# Changes to a minibinder against Lacticaseibacillus serine O-acetyltransferase

The target is serine O-acetyltransferase from Lacticaseibacillus.

Target sequence: MGLVLRGNVVIGKNLTCLHGVTIGNNGKTSHGYTRLGDNCFIGAGAKIFGNVSIGNNVTIGGGAVVVSDLPDGVTVVGVPARIVSHEITVKG

Starting binder sequence: PSERERFNLRIDEAPEGFRADIRLSNGNRVIIRKGKEGAINIQADRPLEEDDLEEAIREFLKILEAQ

A model of the two together, with the target as the first chain:
Amino acid sequence: MGLVLRGNVVIGKNLTCLHGVTIGNNGKTSHGYTRLGDNCFIGAGAKIFGNVSIGNNVTIGGGAVVVSDLPDGVTVVGVPARIVSHEITVKG
Amino acid sequence: PSERERFNLRIDEAPEGFRADIRLSNGNRVIIRKGKEGAINIQADRPLEEDDLEEAIREFLKILEAQ
Repeated sequence: MGLVLRGNVVIGKNLTCLHGVTIGNNGKTSHGYTRLGDNCFIGAGAKIFGNVSIGNNVTIGGGAVVVSDLPDGVTVVGVPARIVSHEITVKG
Repeated sequence: PSERERFNLRIDEAPEGFRADIRLSNGNRVIIRKGKEGAINIQADRPLEEDDLEEAIREFLKILEAQ
């Protein structure tokens, strides 16, 4: 139980992960980066694999498996992860 | 068991509510908090590259060990 980071990982300024999260390369390629933007939330047991770019303000549902880039402000769930909502707040 | 598990944050051992305020060698400030249900919050003034993440994790573990 805990957070596993494998390979090159870059995170933004505010990341929240629940337990059992894995972020990074699955060992097929040791080069490249997994990038997360600011203010992301990753639910329990979720996994982010490969050289993917995750935008700002993204919520990844528990148990989701992310293997593709995600734009800003989305919520994803499932295996493989699919976008279930878009929340873009640009006004102060 | 392989060398592919290069980073394994042992934040699990930290009690709920534990908070470490870390100043990295490059001046970036990182706060790591342990929350409910094993949640981990990593908050930084600037984005964290892999080397910064490794430094922050090592410093967190040192602080945890010292109580």

All structures and effects on binding described here are computed predictions, not laboratory measurements.

## Q43E+P47Y

Q43E+P47Y is expected to give a weaker binder than the starting design. Binder Q43, in strand 3, only grazes target K13 and N14, while P47, in the following loop, rests against K13. Glutamate could in principle pair with that lysine, but the variant has no reliably modelled complex, and neither change can be singled out.

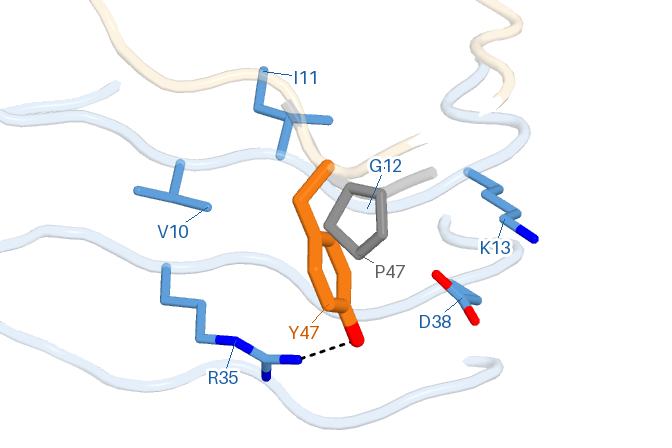
P47Y is shown near target V10, I11, G12 and K13, with the old side chain in gray, the new one in orange and target residues in blue. Throughout, dashed lines are the polar contacts of just the one model drawn; the text goes by what most predictions agree on, which may be fewer bonds.

## N41Q+A44E

N41Q+A44E is predicted to be deleterious. In strand 3, binder N41 hydrogen-bonds to target N14, T16 and the backbone of L15, and A44 pairs its backbone with that of target K13. The variant cannot be placed with confidence. A longer amide may overshoot its partners, or glutamate may crowd the end of the strand.

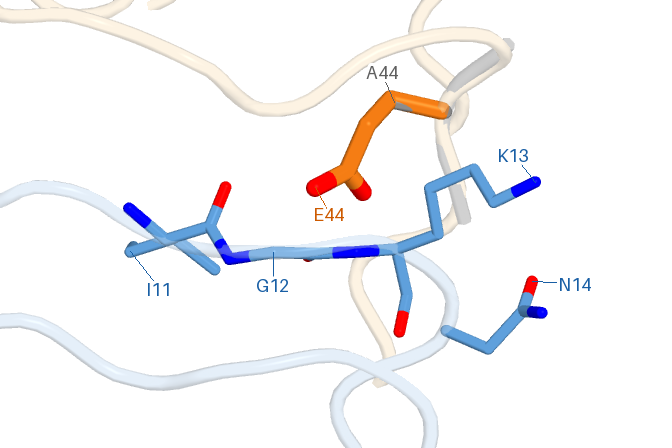
A44E is shown beside target I11, G12, K13 and N14.

## L48Y

L48Y is expected to reduce affinity. This binder loop leucine meets target I11 through both packing and a backbone hydrogen bond. With tyrosine, no dependable binding mode emerges, which suggests that a large ring with a polar tip is a poor substitute for leucine here.

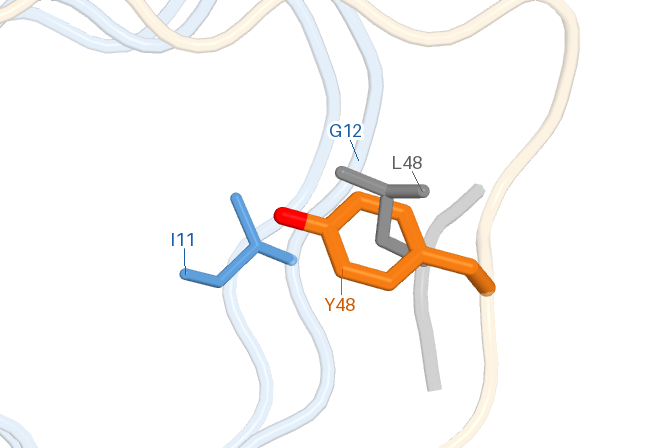
L48Y is shown with target I11 and G12.

## E37D+I40F

E37D+I40F is inferior by the score, so the starting design remains the running best. Binder loop residue E37 brushes target H19, and I40 ties strand 3 to the backbone of target C17. A phenyl ring might disturb that pairing, but the variant's placement is uncertain and the shorter acid could also contribute.

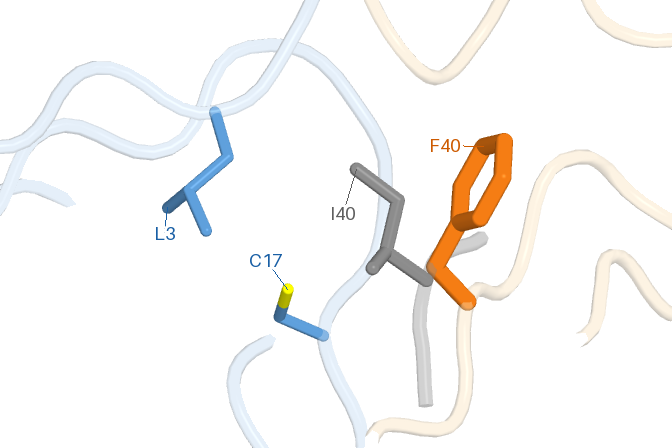
I40F is shown next to target L3 and C17.

## D51K

D51K is expected to enhance affinity and is carried forward into the running best. Position 51 lies in binder helix 2, where neither aspartate nor lysine keeps a steady contact with the target. The charge is reversed, but the contacts do not explain the gain.

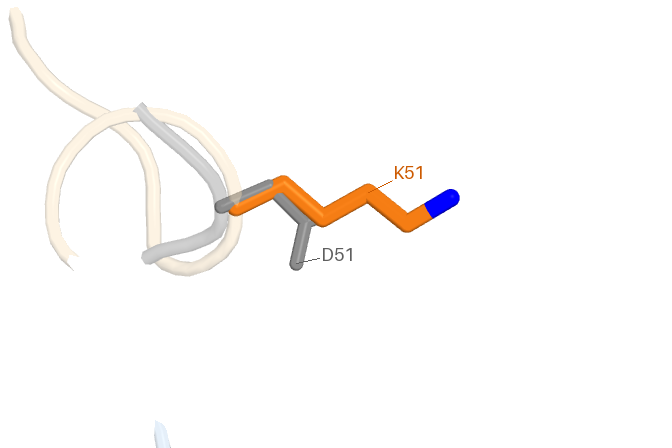
D51K is shown with no target residue close enough to be drawn.

## N26S+A44S

N26S+A44S is predicted to be beneficial, and both changes join D51K in the running best. Binder loop position 26 has no lasting target contact before or after. In strand 3, S44 gives up alanine's backbone bond to target K13 and only skims G12, K13 and N14, while binder I42 gains a backbone bond to target N14. The strand pairing may have settled more favorably, though neither serine can be credited alone.

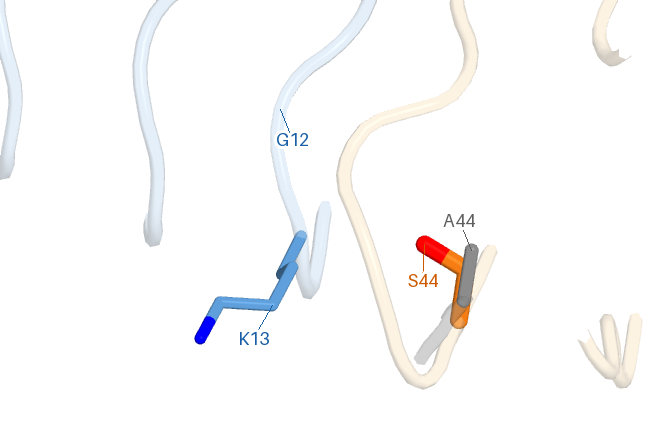
A44S is shown beside target G12 and K13.

## D12T+P47H

D12T+P47H is predicted to be neutral and is not kept. In helix 1, binder D12 lies against target M1 and hydrogen-bonds to the backbones of M1 and G2, whereas T12 hardly reaches them. Histidine at loop position 47, like proline, makes only glancing contact around target I11 to K13. Binder E50 gains a hydrogen bond to the backbone of target V9, which may offset the losses.

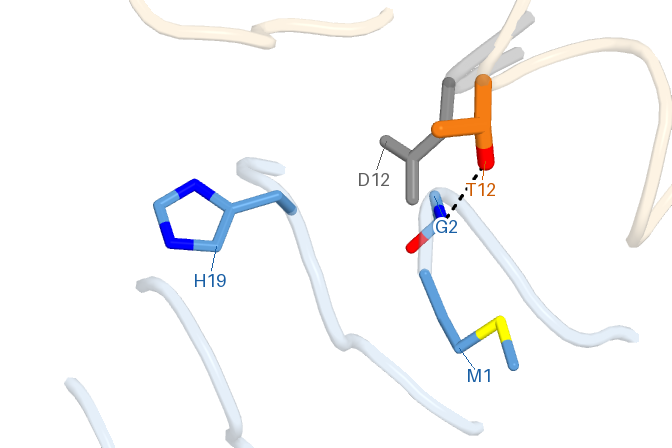
D12T is shown with target M1, G2 and H19.

## I40Q+E49P

I40Q+E49P is expected to give a much weaker binder. In the running best, binder I40 pairs with the backbone of target C17, and loop residue E49 lightly touches target V10. No trustworthy complex is obtained for the variant. Glutamine may be too polar for this strand position, or proline may constrain the loop next to binder L48.

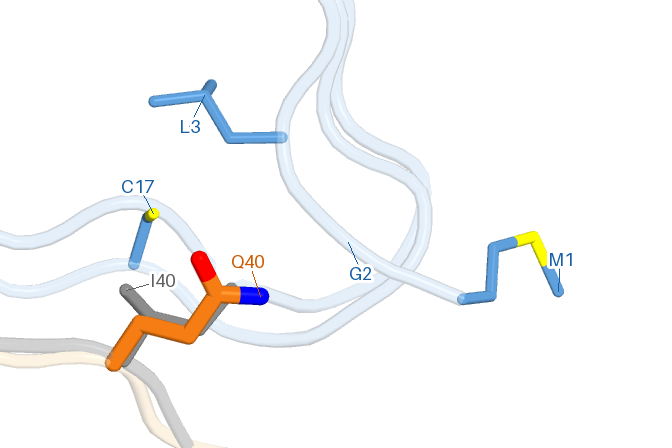
I40Q is shown among target M1, G2, L3 and C17.

## R46F

R46F is predicted to be strongly deleterious. Binder loop residue R46 has only marginal contact with target K13, and the variant has no convincing placement, so the contacts do not explain a loss this large. One possibility is that the loop's own structure favors a charged side chain over a hydrophobic ring.

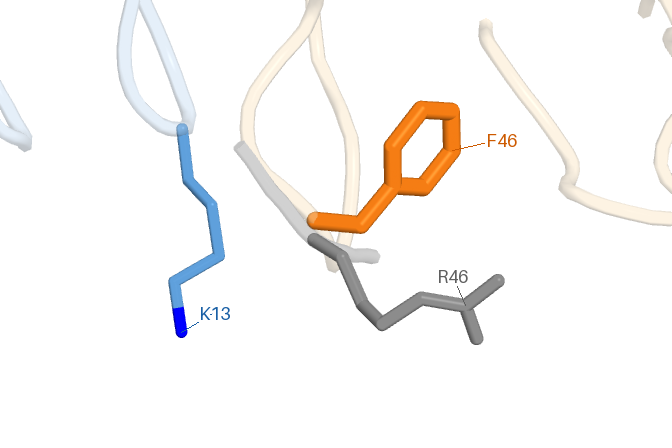
R46F is shown near target K13.

## D45N+L48E

D45N+L48E is far inferior by the score. Within the binder loop after strand 3, D45 grazes target K13 and L48 bonds to the backbone of target I11. The new contacts cannot be read reliably. A carboxylate plausibly suits the neighborhood of that isoleucine poorly, although removing the charge at position 45 may matter too.

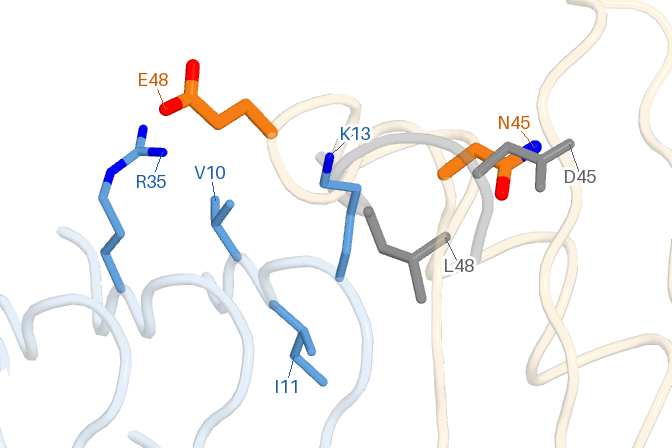
D45N+L48E is shown laid onto the earlier design's pose, near target V10, I11, K13 and R35.

## F7L+I42A

F7L+I42A is expected to reduce affinity sharply. Binder F7, in helix 1, has a backbone hydrogen bond to target L5, and I42 has backbone bonds to target N14 and L15. The replacements could still form such bonds, yet the variant finds no well-defined position on the target. Lost hydrophobic bulk at either site is a possible cause.

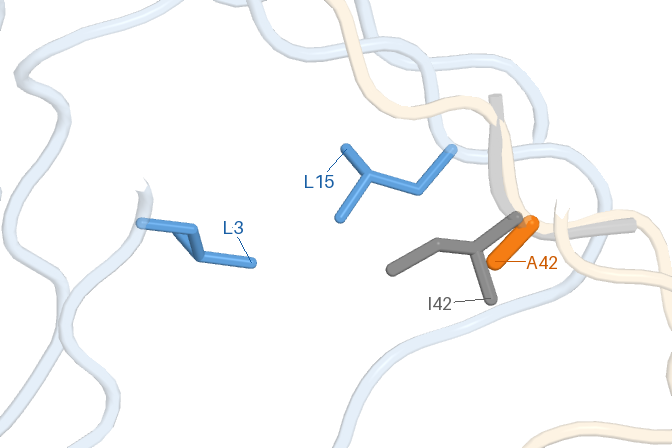
I42A is shown with target L3 and L15.

## E5Q+N41A

With E5Q+N41A, the design is expected to be a far weaker binder. Binder E5, in helix 1, bonds to target G7 through the backbone, while N41 supplies hydrogen bonds to target N14, L15 and T16. The variant's complex is too uncertain to interpret. Loss of the asparagine amide is a likely contributor, but its effect is not separated from that of E5Q.

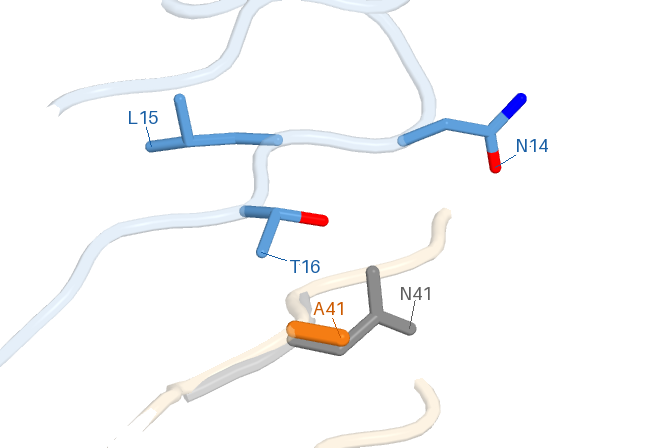
N41A is shown beside target N14, L15 and T16.

## L9I

L9I is predicted to be deleterious. In binder helix 1, isoleucine retains leucine's backbone bond to target L3 and its packing against L5, and adds packing against L3. Meanwhile binder N8 loses its packing with target V4. Branching close to the backbone may shift this segment enough to outweigh the added contact.

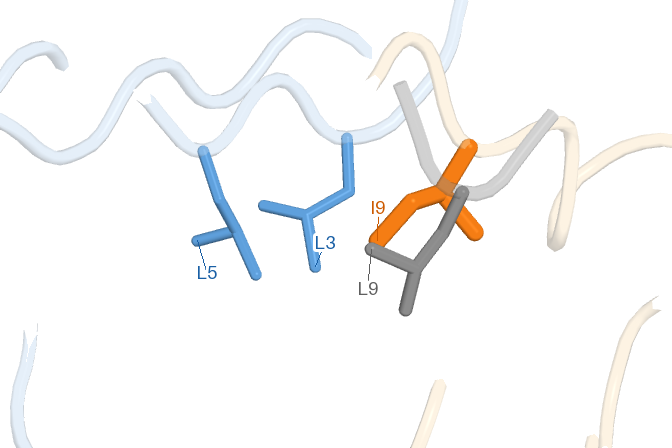
L9I is shown next to target L3 and L5.

## E5D+D45P

E5D+D45P is expected to reduce affinity greatly. At binder position 5, the backbone bond to target G7 gives way to packing and a salt bridge with target R6. Loop position 45 stays at the fringe of target K13, and binder I40 gains packing against target C17. The lost backbone bond or a loop stiffened by proline may cost more than the new contacts return.

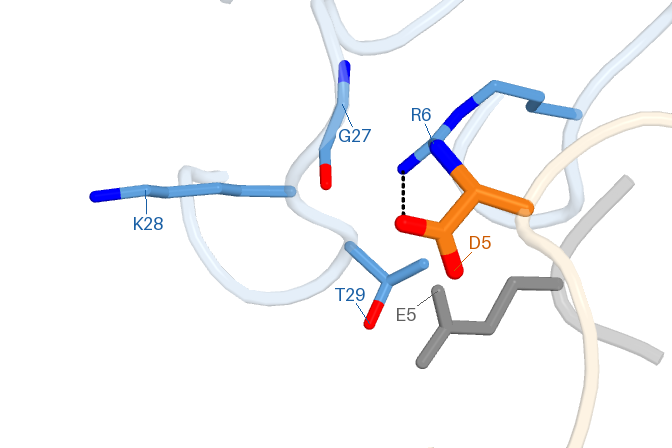
E5D is shown with target R6, G27, K28 and T29.

## I42T

I42T is predicted to be highly deleterious. Threonine preserves the backbone bonds from binder strand 3 to target N14 and L15, and binder I40 even gains packing against target C17. Because the pairing survives, the side chain is the likely cause: threonine is branched like isoleucine but smaller and polar, a poor match for nearby target L3, I11 and L15.

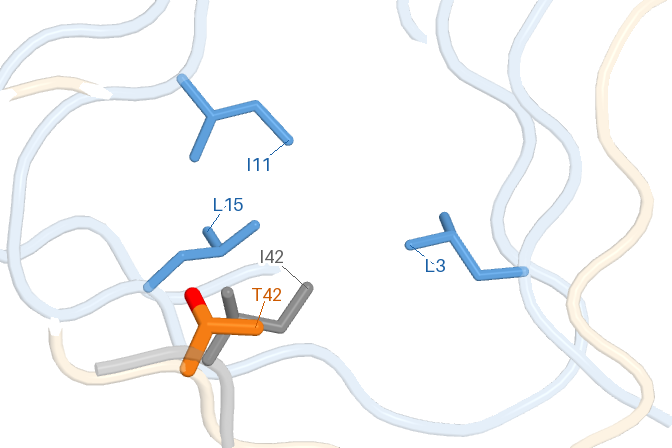
I42T is shown among target L3, I11 and L15.

## P47E

P47E is inferior to the running best by the score. The binder's proline only skirts target I11, G12, K13 and D38, whereas glutamate lies against V10 and forms a salt bridge with R35. Binder I40 and E50 also gain packing with target C17 and N8, respectively. These gains do not explain the result; proline may help by holding the loop in shape.

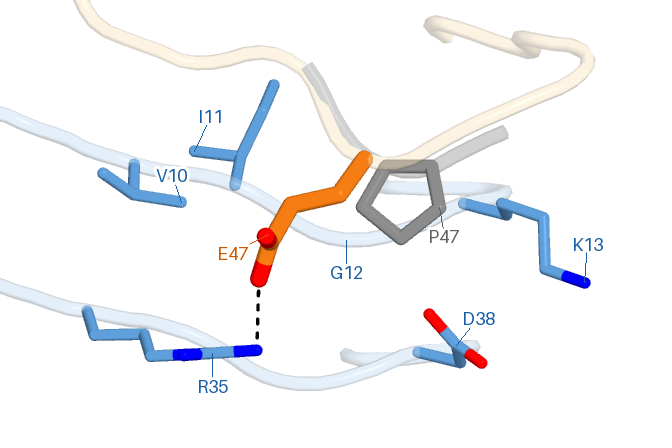
P47E is shown near target V10, K13, R35 and D38.

## G38M+I42F

G38M+I42F is expected to make a much weaker binder. Both changes enlarge residues in binder strand 3, where G38 sits loosely by target C17, L18 and H19, and I42 pairs with target N14 and L15. The variant lacks a credible bound arrangement. Either larger side chain could keep the strand from approaching closely enough to pair.

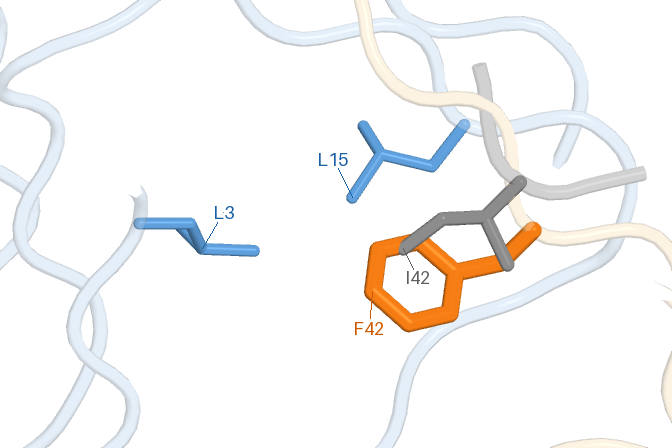
I42F is shown beside target L3 and L15.

## L9E+D12T

L9E+D12T is expected to enhance affinity, and this design becomes the running best. In binder helix 1, E9 has no steady target contact, giving up leucine's backbone bond to target L3 and its packing against L5. T12 keeps the packing with target M1 and the bond to the G2 backbone, but drops the bond to M1. Binder R4 gains a hydrogen bond to the backbone of target L5.

The helix may therefore sit differently on the target. D12T also appears in the neutral pair with P47H, which hints at a role for L9E, but neither change is tested alone.

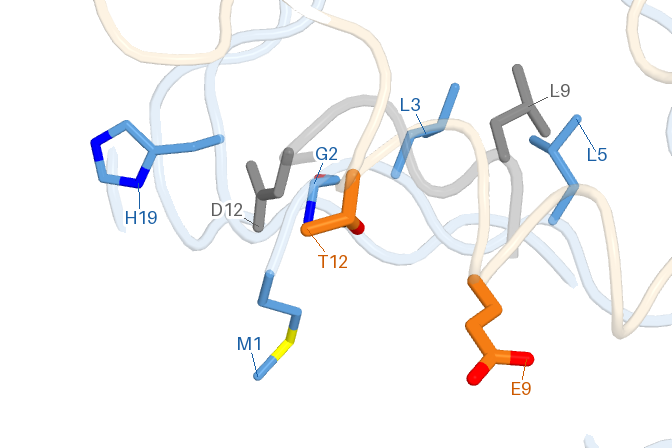
L9E+D12T is shown with target M1, G2, L3, L5 and H19.

## I42V+L48A

I42V+L48A is predicted to be deleterious. The smaller binder residues keep their backbone bonds, V42 to target N14 and L15 and A48 to target I11. Elsewhere, binder F7 and I40 lose packing with target L5 and L3, respectively. Binder N8 trades its bond to the target L5 backbone for a bond and packing at L3. Trimming these hydrophobic side chains seems to loosen the fit beyond the changed sites.

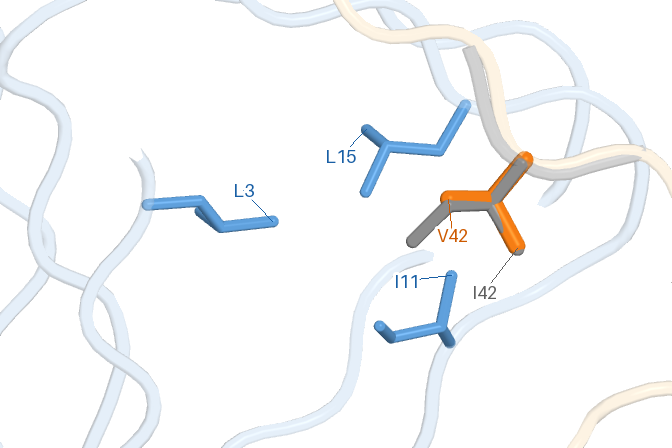
I42V is shown among target L3, I11 and L15.

## L9E+D12T+N26S+A44S+D51K

The best design overall carries L9E+D12T+N26S+A44S+D51K. It is expected to be a far stronger binder than the starting design, and its interface is predicted with confidence.

Final binder sequence: PSERERFNERITEAPEGFRADIRLSSGNRVIIRKGKEGAINIQSDRPLEEKDLEEAIREFLKILEAQ

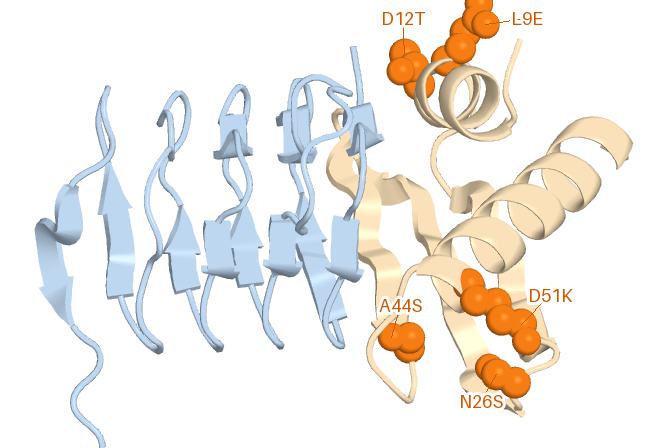
The whole final complex is shown with the target in pale blue, the binder in pale orange and the side chains that differ from the start as orange spheres.

## What the predictions favor

The predictions favor a binder strand and loop that pair with the target backbone: binder I40 with target C17, I42 with N14 and L15, and L48 with I11. Medium-sized aliphatic side chains suit these binder positions, with single changes supporting I42 and L48 and only paired changes supporting I40. Binder N41 adds a short amide that bonds to target N14, L15 and T16, and a small residue such as serine fits at position 44.

Helix 1 supplies the other main surface. Binder R4 and N8 hydrogen-bond to the backbone of target L5, while binder F7, I11 and T12 cover target L5, L3 and M1, respectively. Position 9 need not be hydrophobic, at least alongside T12. From helix 2, binder E50 hydrogen-bonds to target Y33 and L53 rests on target V9. Lysine is favored over aspartate at binder position 51 without a direct contact.

The predictions argue against threonine at binder position 42, tyrosine at 48, isoleucine at 9, phenylalanine at 46 and glutamate at 47. Paired changes also advise caution about shrinking or enlarging I42 and replacing I40 or N41. An added salt bridge is not enough reason to keep a change, since both designs that gain one are expected to be weaker binders.